Researcher: The target is a DUF3892 domain-containing protein from Halobacteria: MAYPVECVNTSDSSDYDDCRCITTIGIPSKGGGTNTYTPERIHDRIEDEDEEFYVEYQGSRTYLDAVQDGSTKYVRTEPNDTPQDNLLKQPSC

The starting design is a 64-residue minibinder: NLSPGAMYRKVRKEYKKLSEKEFIKLVKEIKKDKKLFNTVHKRVKASGTPRSKAILKIFKKVAQ

A model of the two together, with the target as the first chain:
Amino acid sequence: MAYPVECVNTSDSSDYDDCRCITTIGIPSKGGGTNTYTPERIHDRIEDEDEEFYVEYQGSRTYLDAVQDGSTKYVRTEPNDTPQDNLLKQPSC
Amino acid sequence: NLSPGAMYRKVRKEYKKLSEKEFIKLVKEIKKDKKLFNTVHKRVKASGTPRSKAILKIFKKVAQ
Repeated sequence: MAYPVECVNTSDSSDYDDCRCITTIGIPSKGGGTNTYTPERIHDRIEDEDEEFYVEYQGSRTYLDAVQDGSTKYVRTEPNDTPQDNLLKQPSC
Repeated sequence: NLSPGAMYRKVRKEYKKLSEKEFIKLVKEIKKDKKLFNTVHKRVKASGTPRSKAILKIFKKVAQ
């Protein structure tokens, strides 16, 4: 099943301006609110559980990709780590 | 007719399900569309996860 991303938080103290700066990802709860997860947890749900996550932009879905840079696990919407990534454009949680 | 993103996601999921021989056959079918193959290959290379690294070795073998 594919889950929409509702919100993200980023760290102001991060050395990164791409998706590696994300600290929190919000996903709809079955009970109506938002559950929050670390990027590492979403990464593992993609890799280990084969779950799908997407952002919706202008009527189109862009799926999250699980990415690993050495020991660092994170997620992004395209094979790029730019400030223009649609995941970074989501509202704050 | 899958988009590059949909094919990339399919390749990653099928790697867990298919035998090595069946997976190599899938990658050879993708290679029939050279543009699609190159795009998926690049995304697999950029992913860096253990599963994608294993898949990358197969893409490199099929590319030769």

Where do they meet?

Modeller: At an acidic patch. The binder's first helix faces target E47, D50, E52, Y63 and D65, and its third lies by target A66, Q68 and P79. The following loop and fourth helix also reach target E47. All structures and binding effects here are computed predictions, not measurements.

Researcher: What does E14D+H41L do to the binder?

Modeller: Predicted affinity increases, making this mutant the current lead. Neither position, in helices 1 and 3 respectively, steadily touches the target before or after, so contacts don't explain the gain.

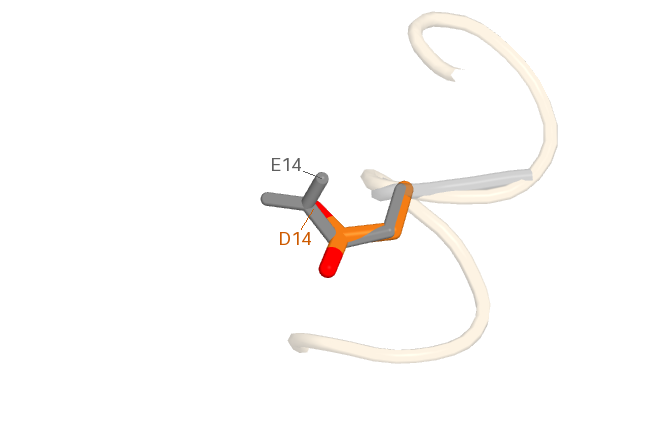
E14D, with the old side chain gray and the new orange; target residues, blue in close-ups, are too distant to appear. In every panel, a dashed line is a polar contact in that particular model; only those that persist from model to model count as bonds in the text.

Researcher: And R9L+R12F, in helix 1?

Modeller: It is predicted to bind far more weakly. R9 pairs with target E52 and rests against Y63, while R12 pairs with target E47. The mutant cannot be placed reliably, plausibly because hydrophobic side chains cannot replace those salt bridges.

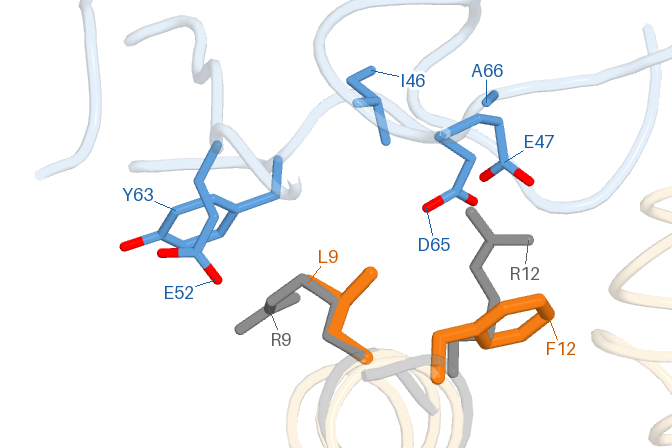
R9L+R12F overlaid on the earlier pose, near target E47, E52 and Y63.

Researcher: What about R43W+S47K, in helix 3?

Modeller: Predicted affinity decreases. Tryptophan lies against target P79, which arginine only grazes. Lysine keeps serine's hydrogen bonds to the target backbone at A66 and Q68 and adds salt bridges to E47 and D65. However, binder K16 loses its bond to target E47's backbone, and binder T49 leaves target V67, suggesting that the added bulk displaces neighbours.

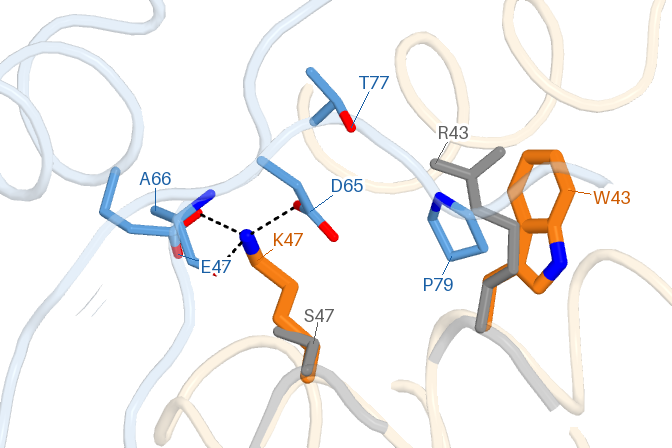
R43W+S47K with target E47, D65, A66 and P79.

Researcher: How does R9A+R51Y fare?

Modeller: The pair is predicted to be very damaging. Alanine touches target E52 without arginine's salt bridge. In helix 4, tyrosine stays against target E47 but gives up R51's salt bridges to E47 and D50. Lost charge pairing is the likely cause, though neither mutation is isolated.

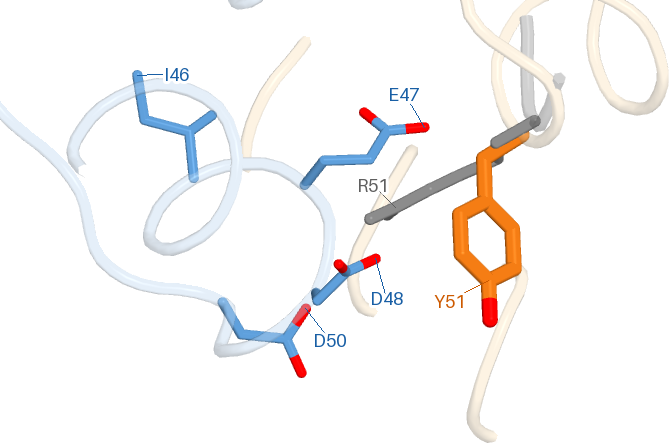
R51Y beside target E47 and D50.

Researcher: And R12K+K42R?

Modeller: This mutant is predicted to bind more tightly and becomes the current lead. K12 bridges target E47 and D65, whereas arginine pairs only with E47. Position 42, in helix 3, makes no lasting contact either way. Binder K13 also gains packing against target D50, and binder R43 a hydrogen bond to target P79's backbone. Lysine may fit better between the acids, but the mutations share the credit.

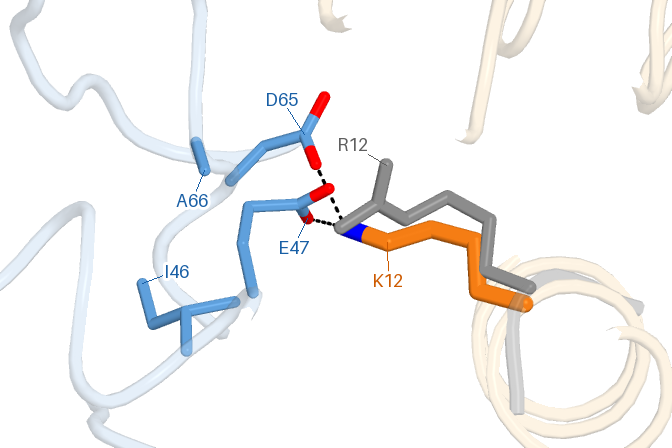
R12K with target E47 and D65.

Researcher: What happens with T49S, in the loop?

Modeller: Predicted affinity decreases sharply. Serine retains the hydrogen bond to target E47 but loses threonine's packing against E47, A66 and V67. Threonine's methyl group probably fills a small space there.

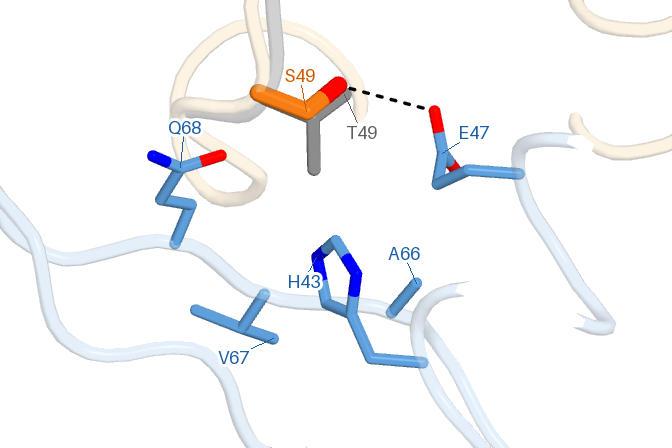
T49S near target E47, A66 and V67.

Researcher: And Y8F+R9K, in helix 1?

Modeller: It is predicted to bind much more weakly. Without tyrosine's hydroxyl, position 8 loses its hydrogen bond to target D65. K9 still rests on target Y63 but lacks the salt bridges R9 makes to target E52 and E78 in the current lead. Binder K12 also loses target D65. Keeping the ring and the charge is apparently not enough.

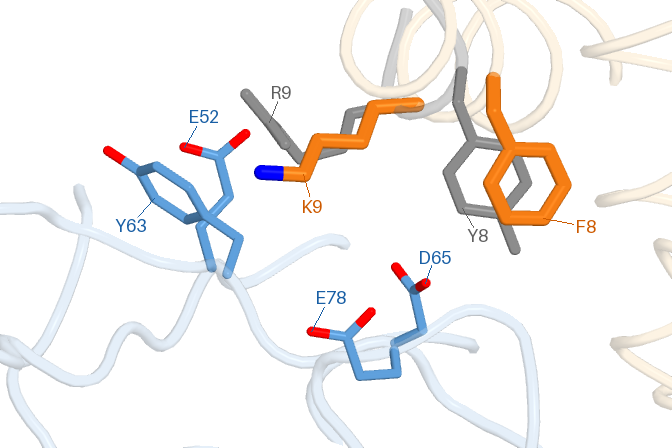
Y8F+R9K with target E52, Y63, D65 and E78.

Researcher: What does R43E do?

Modeller: It is predicted to be advantageous and joins the current lead. Arginine's salt bridge to target E78 and its contacts with P79 disappear, and glutamate sits near the like-charged target D65. Binder A46 does settle against target P79, but the contacts don't readily explain the improvement.

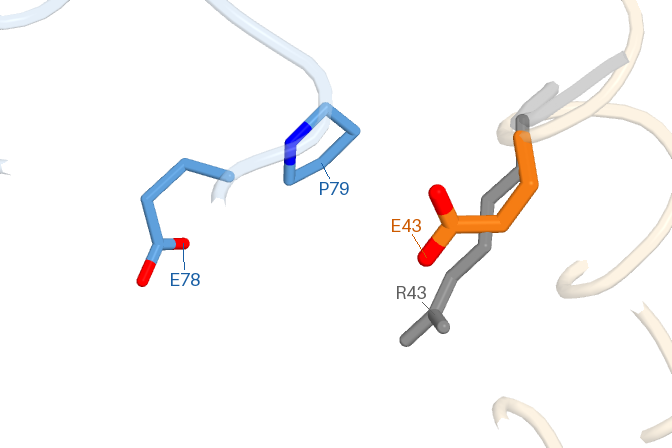
R43E beside target E78 and P79.

Researcher: How about T49L+P50T, where the loop enters helix 4?

Modeller: Predicted affinity decreases steeply, and no dependable binding arrangement emerges. P50 only brushes target Q68, while T49 bonds to target E47 and nestles against A66 and V67. Leucine's bulk and missing hydroxyl could be responsible, as could losing proline's rigidity.

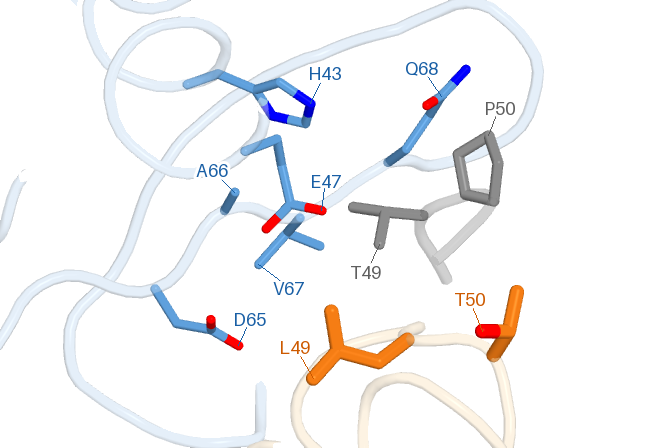
T49L+P50T overlaid on the earlier pose, near target E47, V67 and Q68.

Researcher: And R42E+R51D?

Modeller: This is predicted to be severely damaging, leaving the binder's placement uncertain. R42 merely grazes target P79, but R51 bonds to the target backbone at I46 and E47 and pairs with E47 and D50. Those acids would probably repel an aspartate.

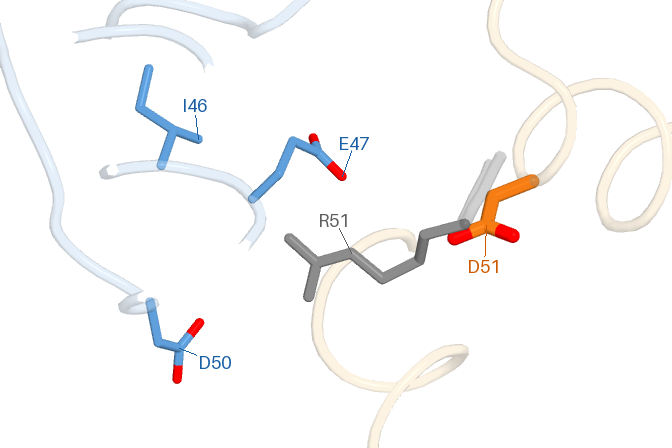
R51D with target I46, E47 and D50.

Researcher: What about A46L+R51H?

Modeller: The mutant is predicted to bind far more weakly. In helix 3, leucine preserves alanine's backbone hydrogen bond to target R76 and its packing against P79. Histidine hydrogen-bonds to target E47 but forms no salt bridge, and binder K13 and K16 lose packing against target D50. Shorter and mostly neutral, histidine seems a poor substitute here.

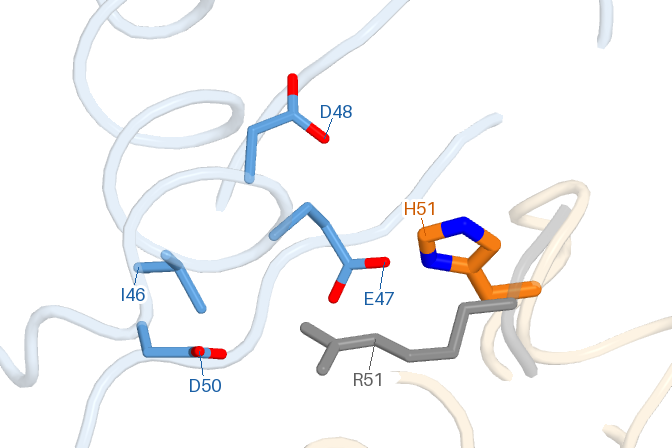
R51H near target E47 and D50.

Researcher: And S47E+R51E?

Modeller: Predicted affinity decreases greatly, with no trustworthy model of the complex. Glutamates replace a serine bonded to the target backbone and an arginine paired with target E47 and D50, so charge repulsion is a reasonable inference.

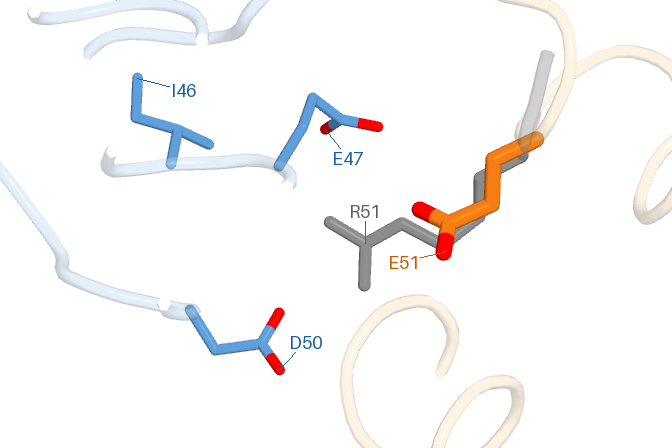
R51E overlaid on the earlier pose, beside target I46, E47 and D50.

Researcher: How does Y8L+A46R do?

Modeller: It is predicted to be highly damaging. Leucine hardly reaches target D65, tyrosine's hydrogen-bond partner. Arginine only skims target V67 and N80, giving up alanine's contacts with R76 and P79. Either loss could contribute.

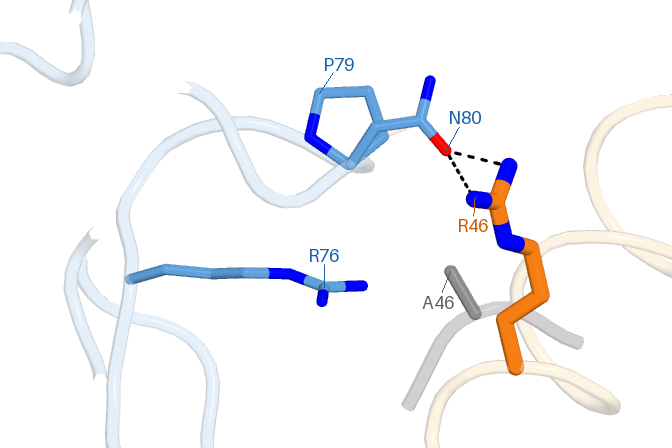
A46R with target R76, P79 and N80.

Researcher: And S47L+P50S?

Modeller: This mutant is predicted to bind much more weakly and cannot be positioned with confidence. S47 sits against the target backbone at A66 and Q68, where leucine may be too large and offers no side-chain hydrogen bond. Replacing proline might also loosen the start of helix 4.

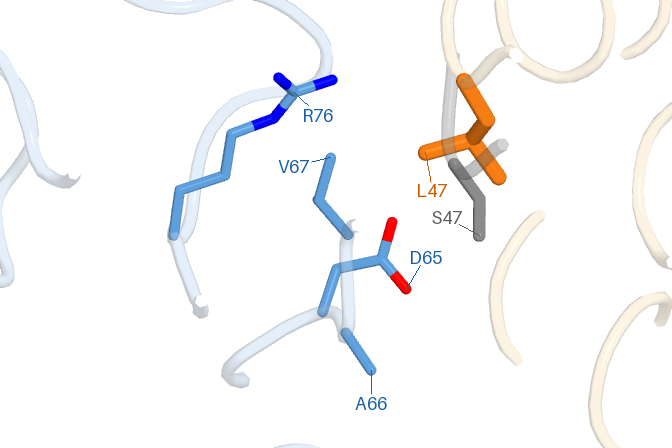
S47L near target D65, A66, V67 and R76.

Researcher: What does T49S do now that the current lead carries R43E?

Modeller: Predicted affinity again decreases sharply. Serine bonds to target E47 and this time packs against it too, yet still misses A66 and V67. That points to threonine's contact with this target strand as important.

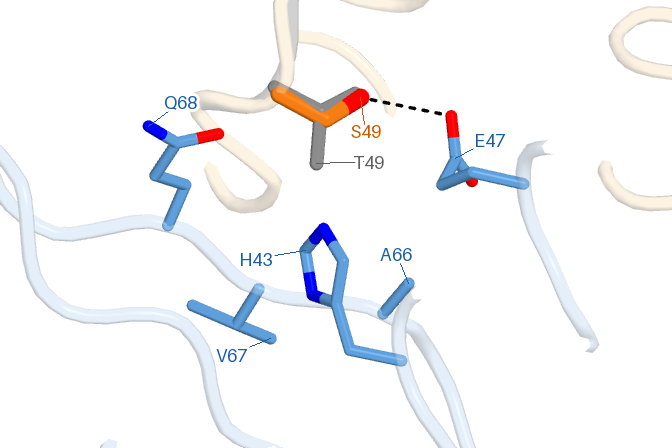
T49S with target E47, A66 and V67.

Researcher: What about K12P?

Modeller: It is predicted to be very damaging, and the binding geometry is unresolved. Proline cannot make lysine's salt bridges to target E47 and D65, and probably distorts helix 1.

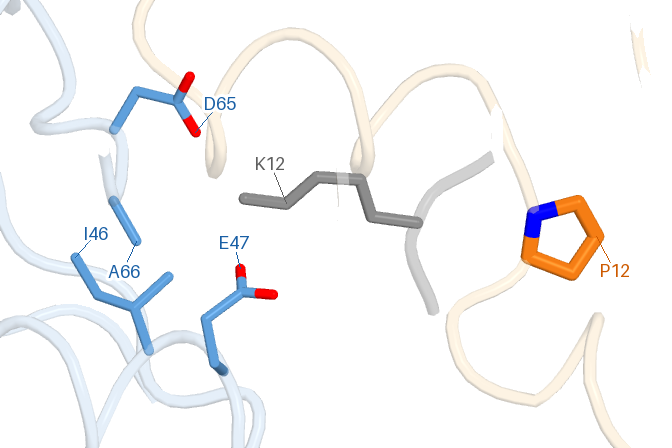
K12P overlaid on the earlier pose, near target E47 and D65.

Researcher: And T49V?

Modeller: The mutant is predicted to bind far more weakly, with no reliable placement. Valine has threonine's shape but no hydroxyl to offer target E47. Taken with serine's result, this suggests the position needs both the hydroxyl and the methyl.

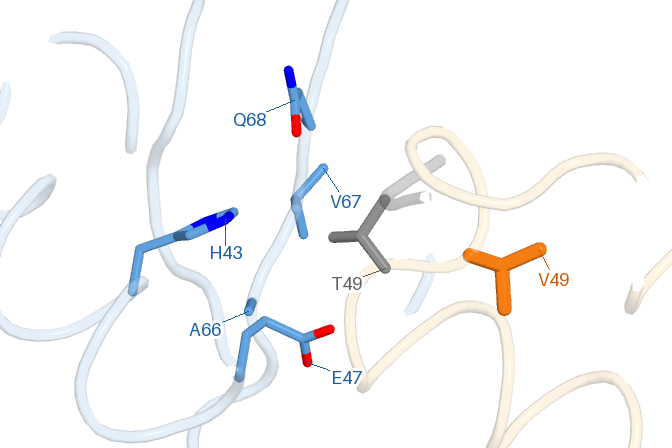
T49V overlaid on the earlier pose, beside target E47, A66 and V67.

Researcher: Which design is best overall?

Modeller: The one carrying R12K+E14D+H41L+K42R+R43E. It is predicted to bind far more tightly than the start, with a confidently modelled interface. Its sequence is: NLSPGAMYRKVKKDYKKLSEKEFIKLVKEIKKDKKLFNTVLREVKASGTPRSKAILKIFKKVAQ

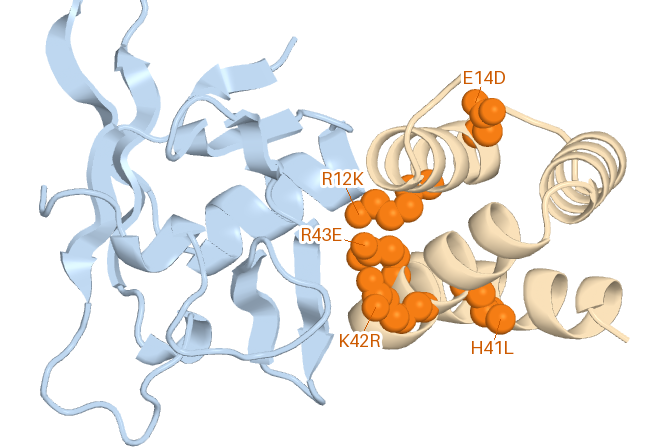
The final complex, with the target pale blue, the binder pale orange and side chains that differ from the start as orange spheres.

Researcher: So what does this target want from a binder?

Modeller: The predictions favor positive side chains facing its acids: binder R9 and K13 at target E52, K12 between target E47 and D65, K16 at target D50, and R51 spanning target E47 and D50. They also favor tyrosine at binder position 8, hydrogen-bonded to target D65, and small binder residues, A46 and S47, against the target's strands. The clearest preference is for threonine at binder position 49, supplying both a hydrogen bond and close packing.

They disfavor proline at binder position 12, acidic or neutral replacements for R51, and bulk at 46 or 47, although the evidence for 46, 47 and 51, as for 8 and 9, comes from paired mutations. Positive charge is not favored everywhere: at binder position 43, glutamate is predicted to serve better than arginine.